# Replacements in an antibody Fv directed at an Anaerotignum protein

The target is the dinitrogenase iron-molybdenum cofactor protein from Anaerotignum, possibly a single domain of it.

Target sequence: MKIAIAVEQKTVSAHFGKCPEFLIADIKGGKLIQSETLLIPKHSPGSVPELLHSKKIQRILCGGMGTTAAAFFHTYGIQVITGVTGDVNQALNAFMNGTLLANGPSFCTPGSKGC

Starting Fv, with heavy (H:) and light (L:) chains each numbered sequentially: VH: QVQLVQSGAEVKKPGSSVKVSCKASGGIFAVYPYGWVRQAPGQGLEWVGSVFPLLGKINYARKFQGRVTITADKSSNIAYMELTSLRFEDTAVYYCARSKILDGGGDDDDLRFFVAVWGQGTTVTVSS VL: QSALTQPPSASGSPGQSVTISCTGTYNDDDYGDYVSWYQQHAGKVPKLMIFEASNRPSGVPDRFSGSKSGNTASLTVSGLQAEDEADYYCSSSKGGRIDMVFGGGTKLTVL

Backbone model:
């Protein structure tokens, strides 16, 4: 399974639409096989979903996400997990261990700053 | 890679209707806006309307409001434009246009776009 | 709704530079950042030359460049060649409404 985690300053980004990077993790049997950092100098609502789809990402973890971006991910068949906070490596480990806590759906309201 | 293939030329009488199809291949159909742009003989490009299947949004140029219906069929990857109450001045080439989305300046609903791929055009001739 | 104004014609000799302007009828902010340019040879379909004011898609020669200042976007064709003779249209998209507007077009003649 390949996943992406939205990253800002070593923590899970609260704002998918403006995060500067993603951690791409390839996971098999609950173990990390490979990871890479993907830098995103410029966002648009469709550009990152298209890129992550081309990388065969199956899930995207972030703190919050705009509804337009979520619609792109849904159409690409990428599951969105919002409400994820804290250290990126801790979130990755919790995901692999099945202990990840997400604080429920956290989609940005249209017109919200940072989405 | 990406292709937009439109239905064939049509000759229509005034007062009738025309429905032009645009079959899209390459990429995922729903993630792009599909627009219709026409060009009368010797004239410039004129936007008719667009549909964005992802969001279910449709918009028409004011000039065509009430006479045009634009739809998209996600199951067949076909966009349609139907223009009713045809007039002689509706004689034009009608292009299907697939767009890409740009950053709209920070608002999730402020979407901007440009035409990335053009169909081959469908000539519609209105004559008696 | 807002018109984009282009000169109806432009011309230059081979090897020269020509600039085509595209001006919005009202400039509050940055519509110029989202201008795209299309080339259309006689009897052909339009072709994307510039998007987002200055970006060139793959396969477009670097002698085509775009710029913006205020409510005016510009397309510059340097090292003018005979095959550059065509109609050129600017276009912009208004946010949130999935609409589009085209300029009236500029006929570029290579002398």
């Amino acid at each position: 399974m390949k996943i992406a985690i939205a990253v800002e300053q070593k923590t899970v980004s609260a704002h998918f639409g403006k995060c500067p990077e993603f951690l791409i993790a390839d996971i098999k049997g609950g173990k990390l096989i490979q990871s890479e950092t993907l830098l995103i100098p410029k966002h648009s609502p469709g550009s990152v979903p298209e890129l992550l789809h081309s990388k065969k990402i199956q899930r995207i973890l972030c703190g919050g996400m705009g509804t337009t971006a979520a619609a792109f991910f849904h159409t690409y068949g990428i599951q969105v997990i919002t409400g994820v906070t804290g250290d990126v490596n801790q979130a990755l480990n919790a995901f692999m261990n099945g202990t990840l806590l997400a604080n429920g759906p956290s989609f940005c309201t249209p017109g919200s700053k940072g989405c | 890679q990406v292709q937009l293939v439109q239905s064939g030329a049509e000759v229509k009488k005034p007062g009738s209707s025309v429905k032009v199809s645009c079959k899209a291949s390459g990429g995922i159909f729903a993630v792009y806006p599909y627009g219709w742009v026409r060009q009368a003989p010797g004239q410039g490009l004129e936007w008719v309307g667009s549909v964005f299947p992802l969001l279910g949004k449709i918009n028409y140029a004011r000039k065509f409001q009430g006479r045009v219906t634009i739809t998209a069929d996600k199951s067949s990857n076909i966009a349609y434009m139907e223009l009713t109450s045809l007039r002689f001045e509706d004689t034009a080439v009608y292009y299907c246009a697939r767009s890409k989305i740009l950053d709209g300046g920070g608002d999730d609903d402020d979407l901007r776009f440009f035409v990335a791929v053009w169909g081959q055009g469908t000539t519609v001739t209105v004559s008696s | 709704q807002s018109a984009l104004t282009q000169p109806p014609s432009a011309s230059g000799s081979p090897g020269q530079s020509v600039t085509i302007s595209c001006t919005g009828t009202y400039n509050d902010d940055d519509y110029g950042d989202y201008v795209s340019w299309y080339q259309q040879h006689a009897g052909k379909v339009p072709k994307l030359m510039i998007f987002e004011a200055s970006n060139r898609p793959s396969g477009v020669p670097d002698r085509f460049s775009g710029s913006k200042s205020g409510n005016t976007a510009s397309l510059t064709v340097s090292g003018l060649q005979a095959e550059d003779e065509a109609d050129y249209y600017c276009s912009s998209s208004k946010g949130g409404r999935i609409d589009m507007v085209f300029g009236g077009g500029t006929k570029l003649t290579v002398l």

All structures and binding effects are predicted by computation, and none is measured.

## Mutant 1

In H:L55Y/H:I101P/H:D103S, the original H:Leu55 rests on target Thr68, while H:Ile101 and H:Asp103 graze the target's His43–Pro45 loop. Per the model, these replacements probably lower affinity, so the starting design remains the running best. The mutant cannot be placed reliably on the target, leaving the cause open.

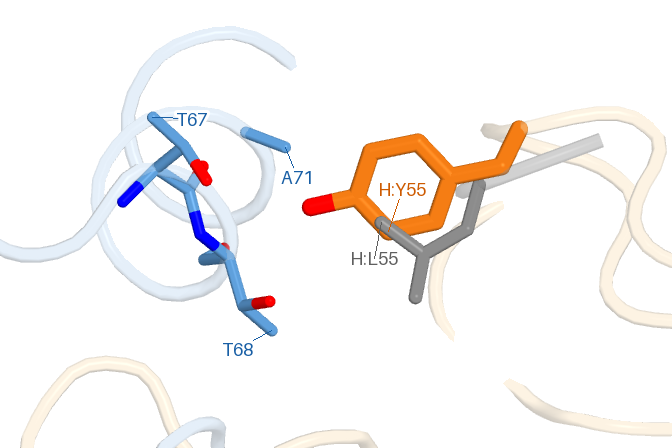
H:L55Y is overlaid on the earlier pose near target Thr67, Thr68 and Ala71, with the old side chain gray, the new one orange and target residues blue. The close-ups each come from a single predicted structure, whose polar contacts are dashed; the text goes by what most predictions agree on, which may be fewer bonds.

## Mutant 2

H:I28V/H:I101L replaces two isoleucines, the first lying against target Tyr76 and the second brushing Ser44 and Pro45. Afterward, the binder is expected to show a gain in affinity, and it becomes the running best. H:Val28 keeps the Tyr76 contact, and H:Leu101 settles against target Pro45 and Phe72. Leucine's more distant branch point may fit this nonpolar patch better, although neither replacement is tested alone.

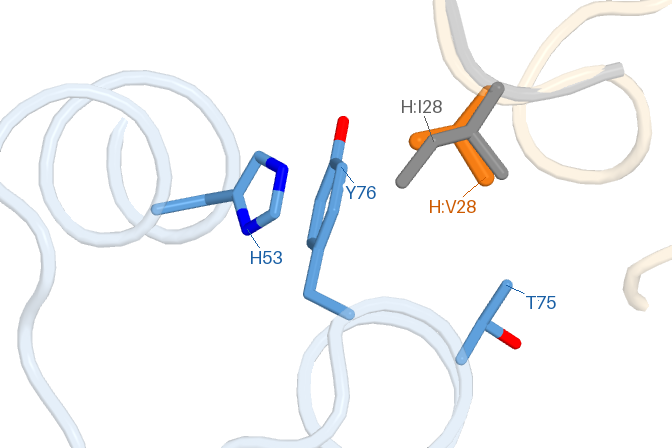
H:I28V is shown with target His53, Thr75 and Tyr76.

## Mutant 3

Of the residues changed in H:K100R/H:D103G/H:G105Y/L:K94E, only H:Asp103 steadily touches the target, at Lys42, His43 and Ser44. For this binder, the set is predicted to help binding greatly and is carried forward.

H:Arg100 forms a salt bridge with target Glu50. H:Tyr105 lies against target Phe16, Gly17, Pro45, Thr68 and Ala69 and hydrogen-bonds to the Gly46 backbone. H:Gly103 makes only glancing contact, and L:Glu94 has no steady partner. The new charge pair and aromatic packing plausibly outweigh the lost aspartate contacts.

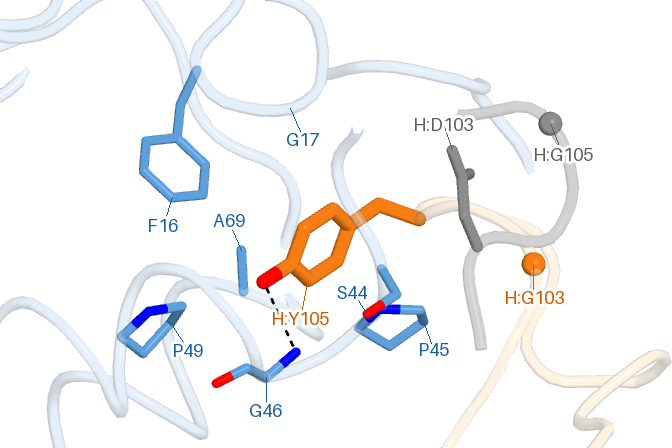
H:G105Y/H:D103G is shown with target Phe16, Gly17, Ser44, Pro45, Gly46, Pro49 and Ala69, the old binder overlaid on the new pose.

## Mutant 4

Before H:F52L/H:G106D/L:E52L, H:Phe52 contacts target Phe72, H:Gly106 shares a backbone hydrogen bond with Gly111, and L:Glu52 pairs with Lys42. The replacements make modelled binding weaker and are dropped.

The pose shifts, and H:Leu52 only grazes Phe72. The hydrogen bond and salt bridge disappear, and H:Tyr105 loses target Pro45 and Gly46. New contacts, including L:Leu52 against target His43, apparently do not compensate.

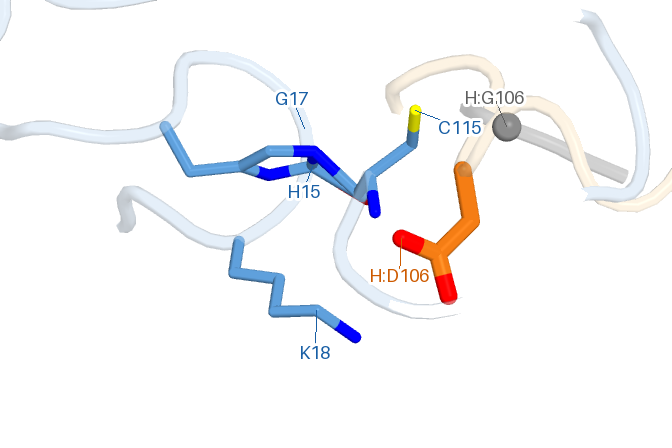
H:G106D is shown with target His15, Gly17, Lys18 and Cys115, the old binder overlaid on the new pose.

## Mutant 5

H:V28W/H:Y32A/H:L101W/H:G106E alters residues that touch target Tyr76, Glu50, Pro45 with Phe72, and Gly111, respectively. Per the model, it probably lowers affinity sharply, and it is set aside. No dependable pose emerges, but two bulky tryptophans and removal of the tyrosine that hydrogen-bonds to Glu50 are possible causes.

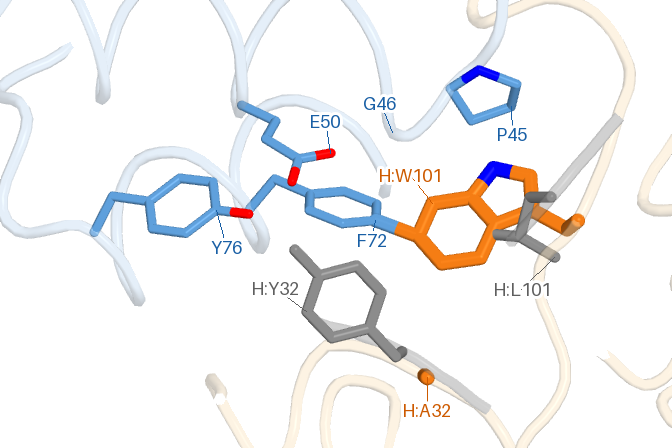
H:L101W/H:Y32A is shown with target Pro45, Gly46, Glu50, Phe72 and Tyr76.

## Mutant 6

H:L54M/H:R100Y/H:G103E/H:G104E replaces a leucine touching target Ala71, Phe72 and Thr75, the arginine paired with Glu50, and two glycines near Pro45. The binder is then expected to show a large loss in affinity relative to the running best, which stands. Its placement is uncertain, though trading a positive charge for two negative ones may be costly near Glu50.

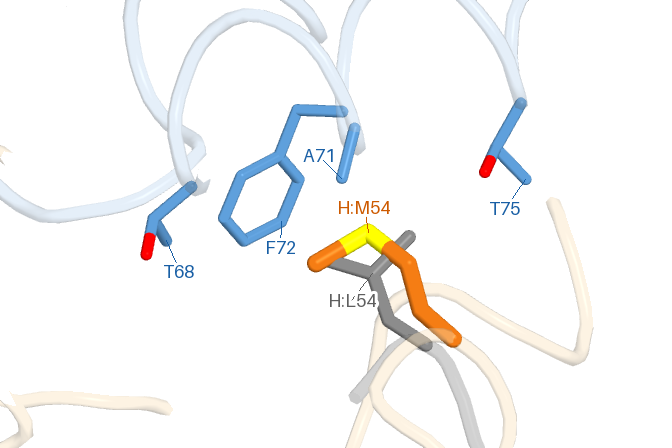
H:L54M is shown with target Thr68, Ala71, Phe72 and Thr75.

## Mutant 7

Before H:L102Q/H:D107W, H:Leu102 brushes target Ser44 and Pro45, and H:Asp107 has no steady target partner. The pair is predicted to hinder binding severely and is discarded. Both new side chains merely skim the target, while H:Tyr105 exchanges target Thr68 for His43. These modest changes do not explain so large an effect.

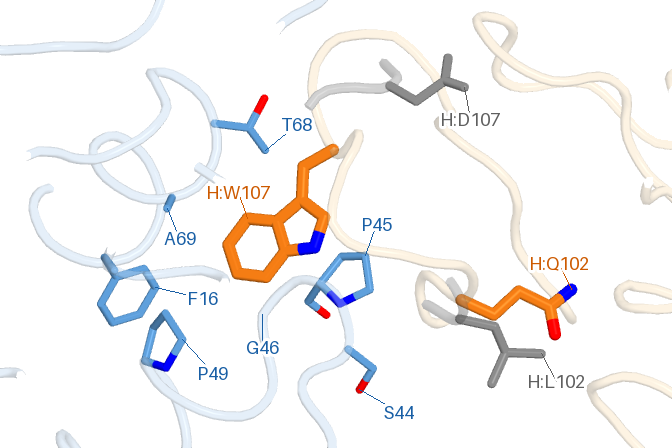
H:D107W/H:L102Q is shown with target Phe16, Ser44, Pro45, Gly46, Pro49, Thr68 and Ala69.

## Mutant 8

H:G104I/H:A116D/L:D29V/L:M100V changes a glycine that grazes target Pro45 and three residues lacking steady target contact. It makes computed binding stronger and becomes the running best.

H:Ile104 leans on target Lys113, and H:Tyr105 adds contact with Cys115 and a backbone hydrogen bond with Gly114, while H:Leu54 loses Thr75. Engaging the target's C-terminal loop may underlie the gain, though the four replacements are not separated.

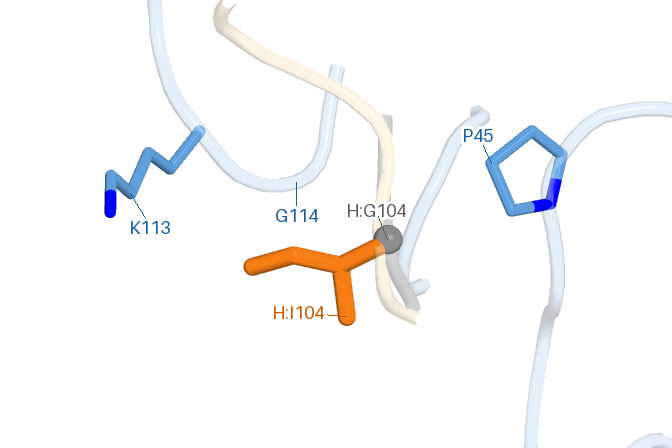
H:G104I is shown with target Pro45, Lys113 and Gly114.

## Mutant 9

Before H:V28A/H:L54A/H:L55I/H:G103N, H:Val28 touches target Tyr76, H:Leu54 covers Ala71 and Phe72, and the other two make light contact. Per the model, the set probably lowers affinity greatly, and it is not kept. In a different pose, H:Ile55 meets target Thr68, but both alanines scarcely reach the target helix. They are likely too short to cover its nonpolar face.

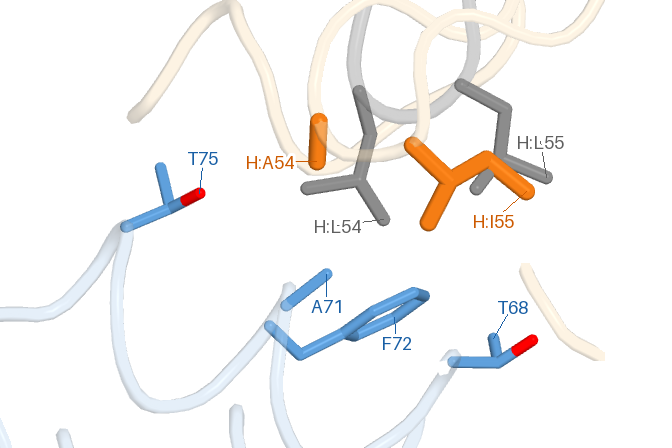
H:L54A/H:L55I is shown with target Thr68, Ala71, Phe72 and Thr75.

## Mutant 10

H:S99G/L:G95A/L:I98D changes three residues with no steady target contact. Afterward, the binder is expected to show a gain in affinity over the running best, which it replaces. The new residues also lack steady target partners, so contacts do not explain the gain; an effect on loop shape is possible.

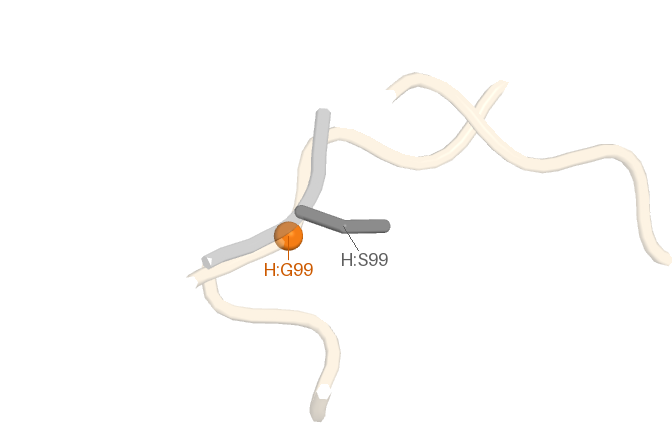
H:S99G is shown, with no target residue close enough to draw.

## Mutant 11

H:I104T/H:Y105H/H:G106D/L:N55T replaces the isoleucine on target Lys113, the tyrosine whose contacts include Phe16, Pro45 and Phe72, and two lightly engaged residues. For this binder, it is predicted to hinder binding and is dropped.

H:His105 touches target Gly17, Lys18 and Lys113. H:Asp106 lies against Phe16 and forms hydrogen bonds with target Gly17, His43 and Gly46–Val48. This polar network may not repay the lost aromatic packing and the cost of stripping water from a carboxylate.

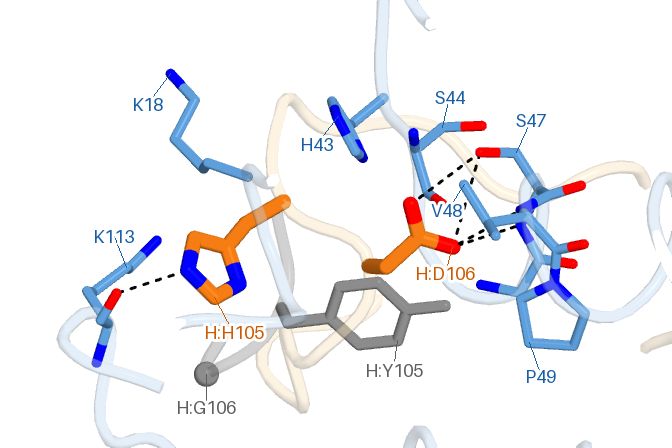
H:Y105H/H:G106D is shown with target Lys18, His43, Ser44, Gly46–Pro49 and Lys113.

## Mutant 12

Before H:I58T/H:R100L, H:Ile58 lacks steady target contact and H:Arg100 pairs with target Glu50. The replacements make predicted binding weaker, leaving the running best unchanged. Neither new residue engages the target, so the lost salt bridge is the likeliest cause.

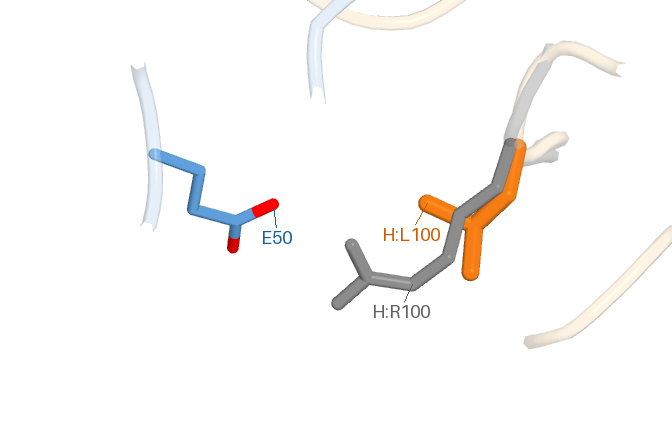
H:R100L is shown with target Glu50.

## Mutant 13

H:L101I/H:L102F/H:D107V replaces two leucines, one resting on target Pro45 and one grazing it, and an aspartate that by now pairs with Lys113. Per the model, it probably lowers affinity markedly, and it is discarded.

H:Ile101 retains Pro45 and H:Phe102 stays peripheral. The salt bridge disappears, as do the H:Ile104 contact with Lys113 and the H:Tyr105 contacts with target Thr68 and Gly114. A looser hold on the target's C-terminal loop may be responsible.

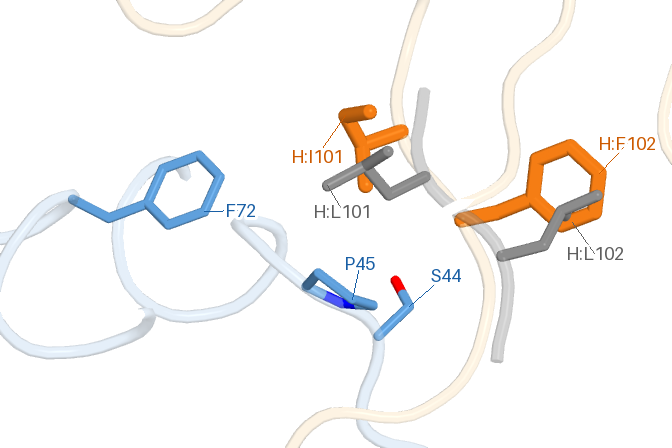
H:L101I/H:L102F is shown with target Ser44, Pro45 and Phe72.

## Mutant 14

H:L54F/H:G103L/H:Y105I/L:N55E changes the leucine on target Ala71 and Phe72, the broadly engaged tyrosine, and two residues skimming the Lys42–Pro45 loop. The binder is then expected to show a large loss in affinity, and the running best stands. H:Phe54 preserves the helix contacts, but the pose shifts, H:Ile104 moves from target Lys113 to Pro45, and H:Ile105 disengages. Isoleucine probably lacks the tyrosine ring's reach.

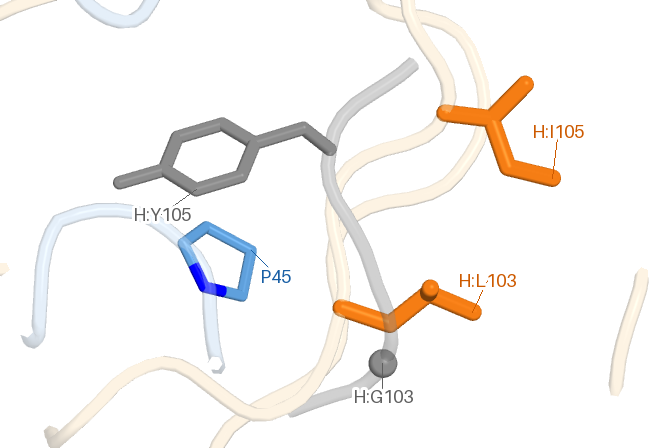
H:Y105I/H:G103L is shown with target Pro45, the old binder overlaid on the new pose.

## Mutant 15

H:A30L/H:L54M/H:Y105N/H:G106Q changes the same leucine and tyrosine, plus an alanine brushing target Thr75 and a glycine beside Gly111–Lys113. It makes modelled binding much weaker and is not kept. In a shifted pose, H:Leu30 rests on Thr75 and H:Met54 keeps target Ala71 and Phe72, but H:Asn105 and H:Gln106 find no steady partner. Added helix contact apparently cannot offset the missing tyrosine.

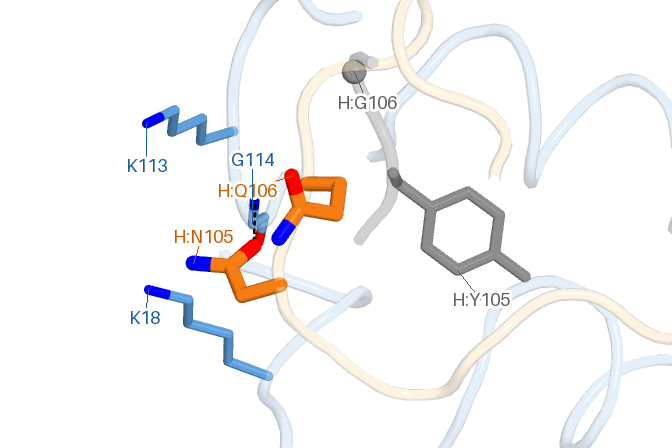
H:Y105N/H:G106Q is shown with target Lys18, Lys113 and Gly114, the old binder overlaid on the new pose.

## The best design and what the predictions favor

Mutant 10 is the best overall, combining the replacements of mutants 2, 3, 8 and 10. It is predicted to bind far better than the starting Fv, through a confidently modelled interface.

Final sequence: VH: QVQLVQSGAEVKKPGSSVKVSCKASGGVFAVYPYGWVRQAPGQGLEWVGSVFPLLGKINYARKFQGRVTITADKSSNIAYMELTSLRFEDTAVYYCARGRLLGIYGDDDDLRFFVDVWGQGTTVTVSS VL: QSALTQPPSASGSPGQSVTISCTGTYNDVDYGDYVSWYQQHAGKVPKLMIFEASNRPSGVPDRFSGSKSGNTASLTVSGLQAEDEADYYCSSSEAGRDDVVFGGGTKLTVL

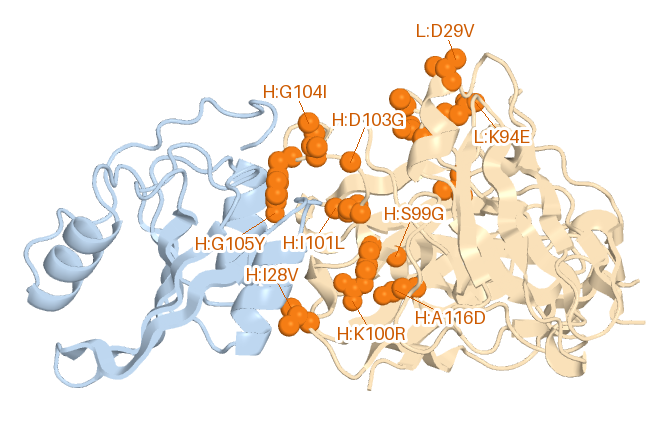
The final complex is shown with the target pale blue, the binder pale orange and side chains that differ from the start as orange spheres.

The predictions favor tyrosine at H:105, where it spans target Phe16, Pro45, the helix bearing Thr68 and Phe72, and the C-terminus. They also favor nonpolar side chains over target Ala71, Phe72, Thr75 and Tyr76, supplied by H:Val28, H:Val31, H:Phe52 and H:Leu54, with H:Leu101 on Pro45 and H:Ile104 on Lys113. Complementary charges pair H:Arg100 with target Glu50, H:Asp107 with Lys113 and L:Glu52 with Lys42, while H:Tyr32 and H:Asp108 hydrogen-bond to Glu50 and Thr68.

The predictions disfavor mutants that shrink H:Tyr105, remove these charge pairs, trim the helix contacts to alanine or replace H:Gly106. Because every mutant combines replacements, each positional preference remains an inference.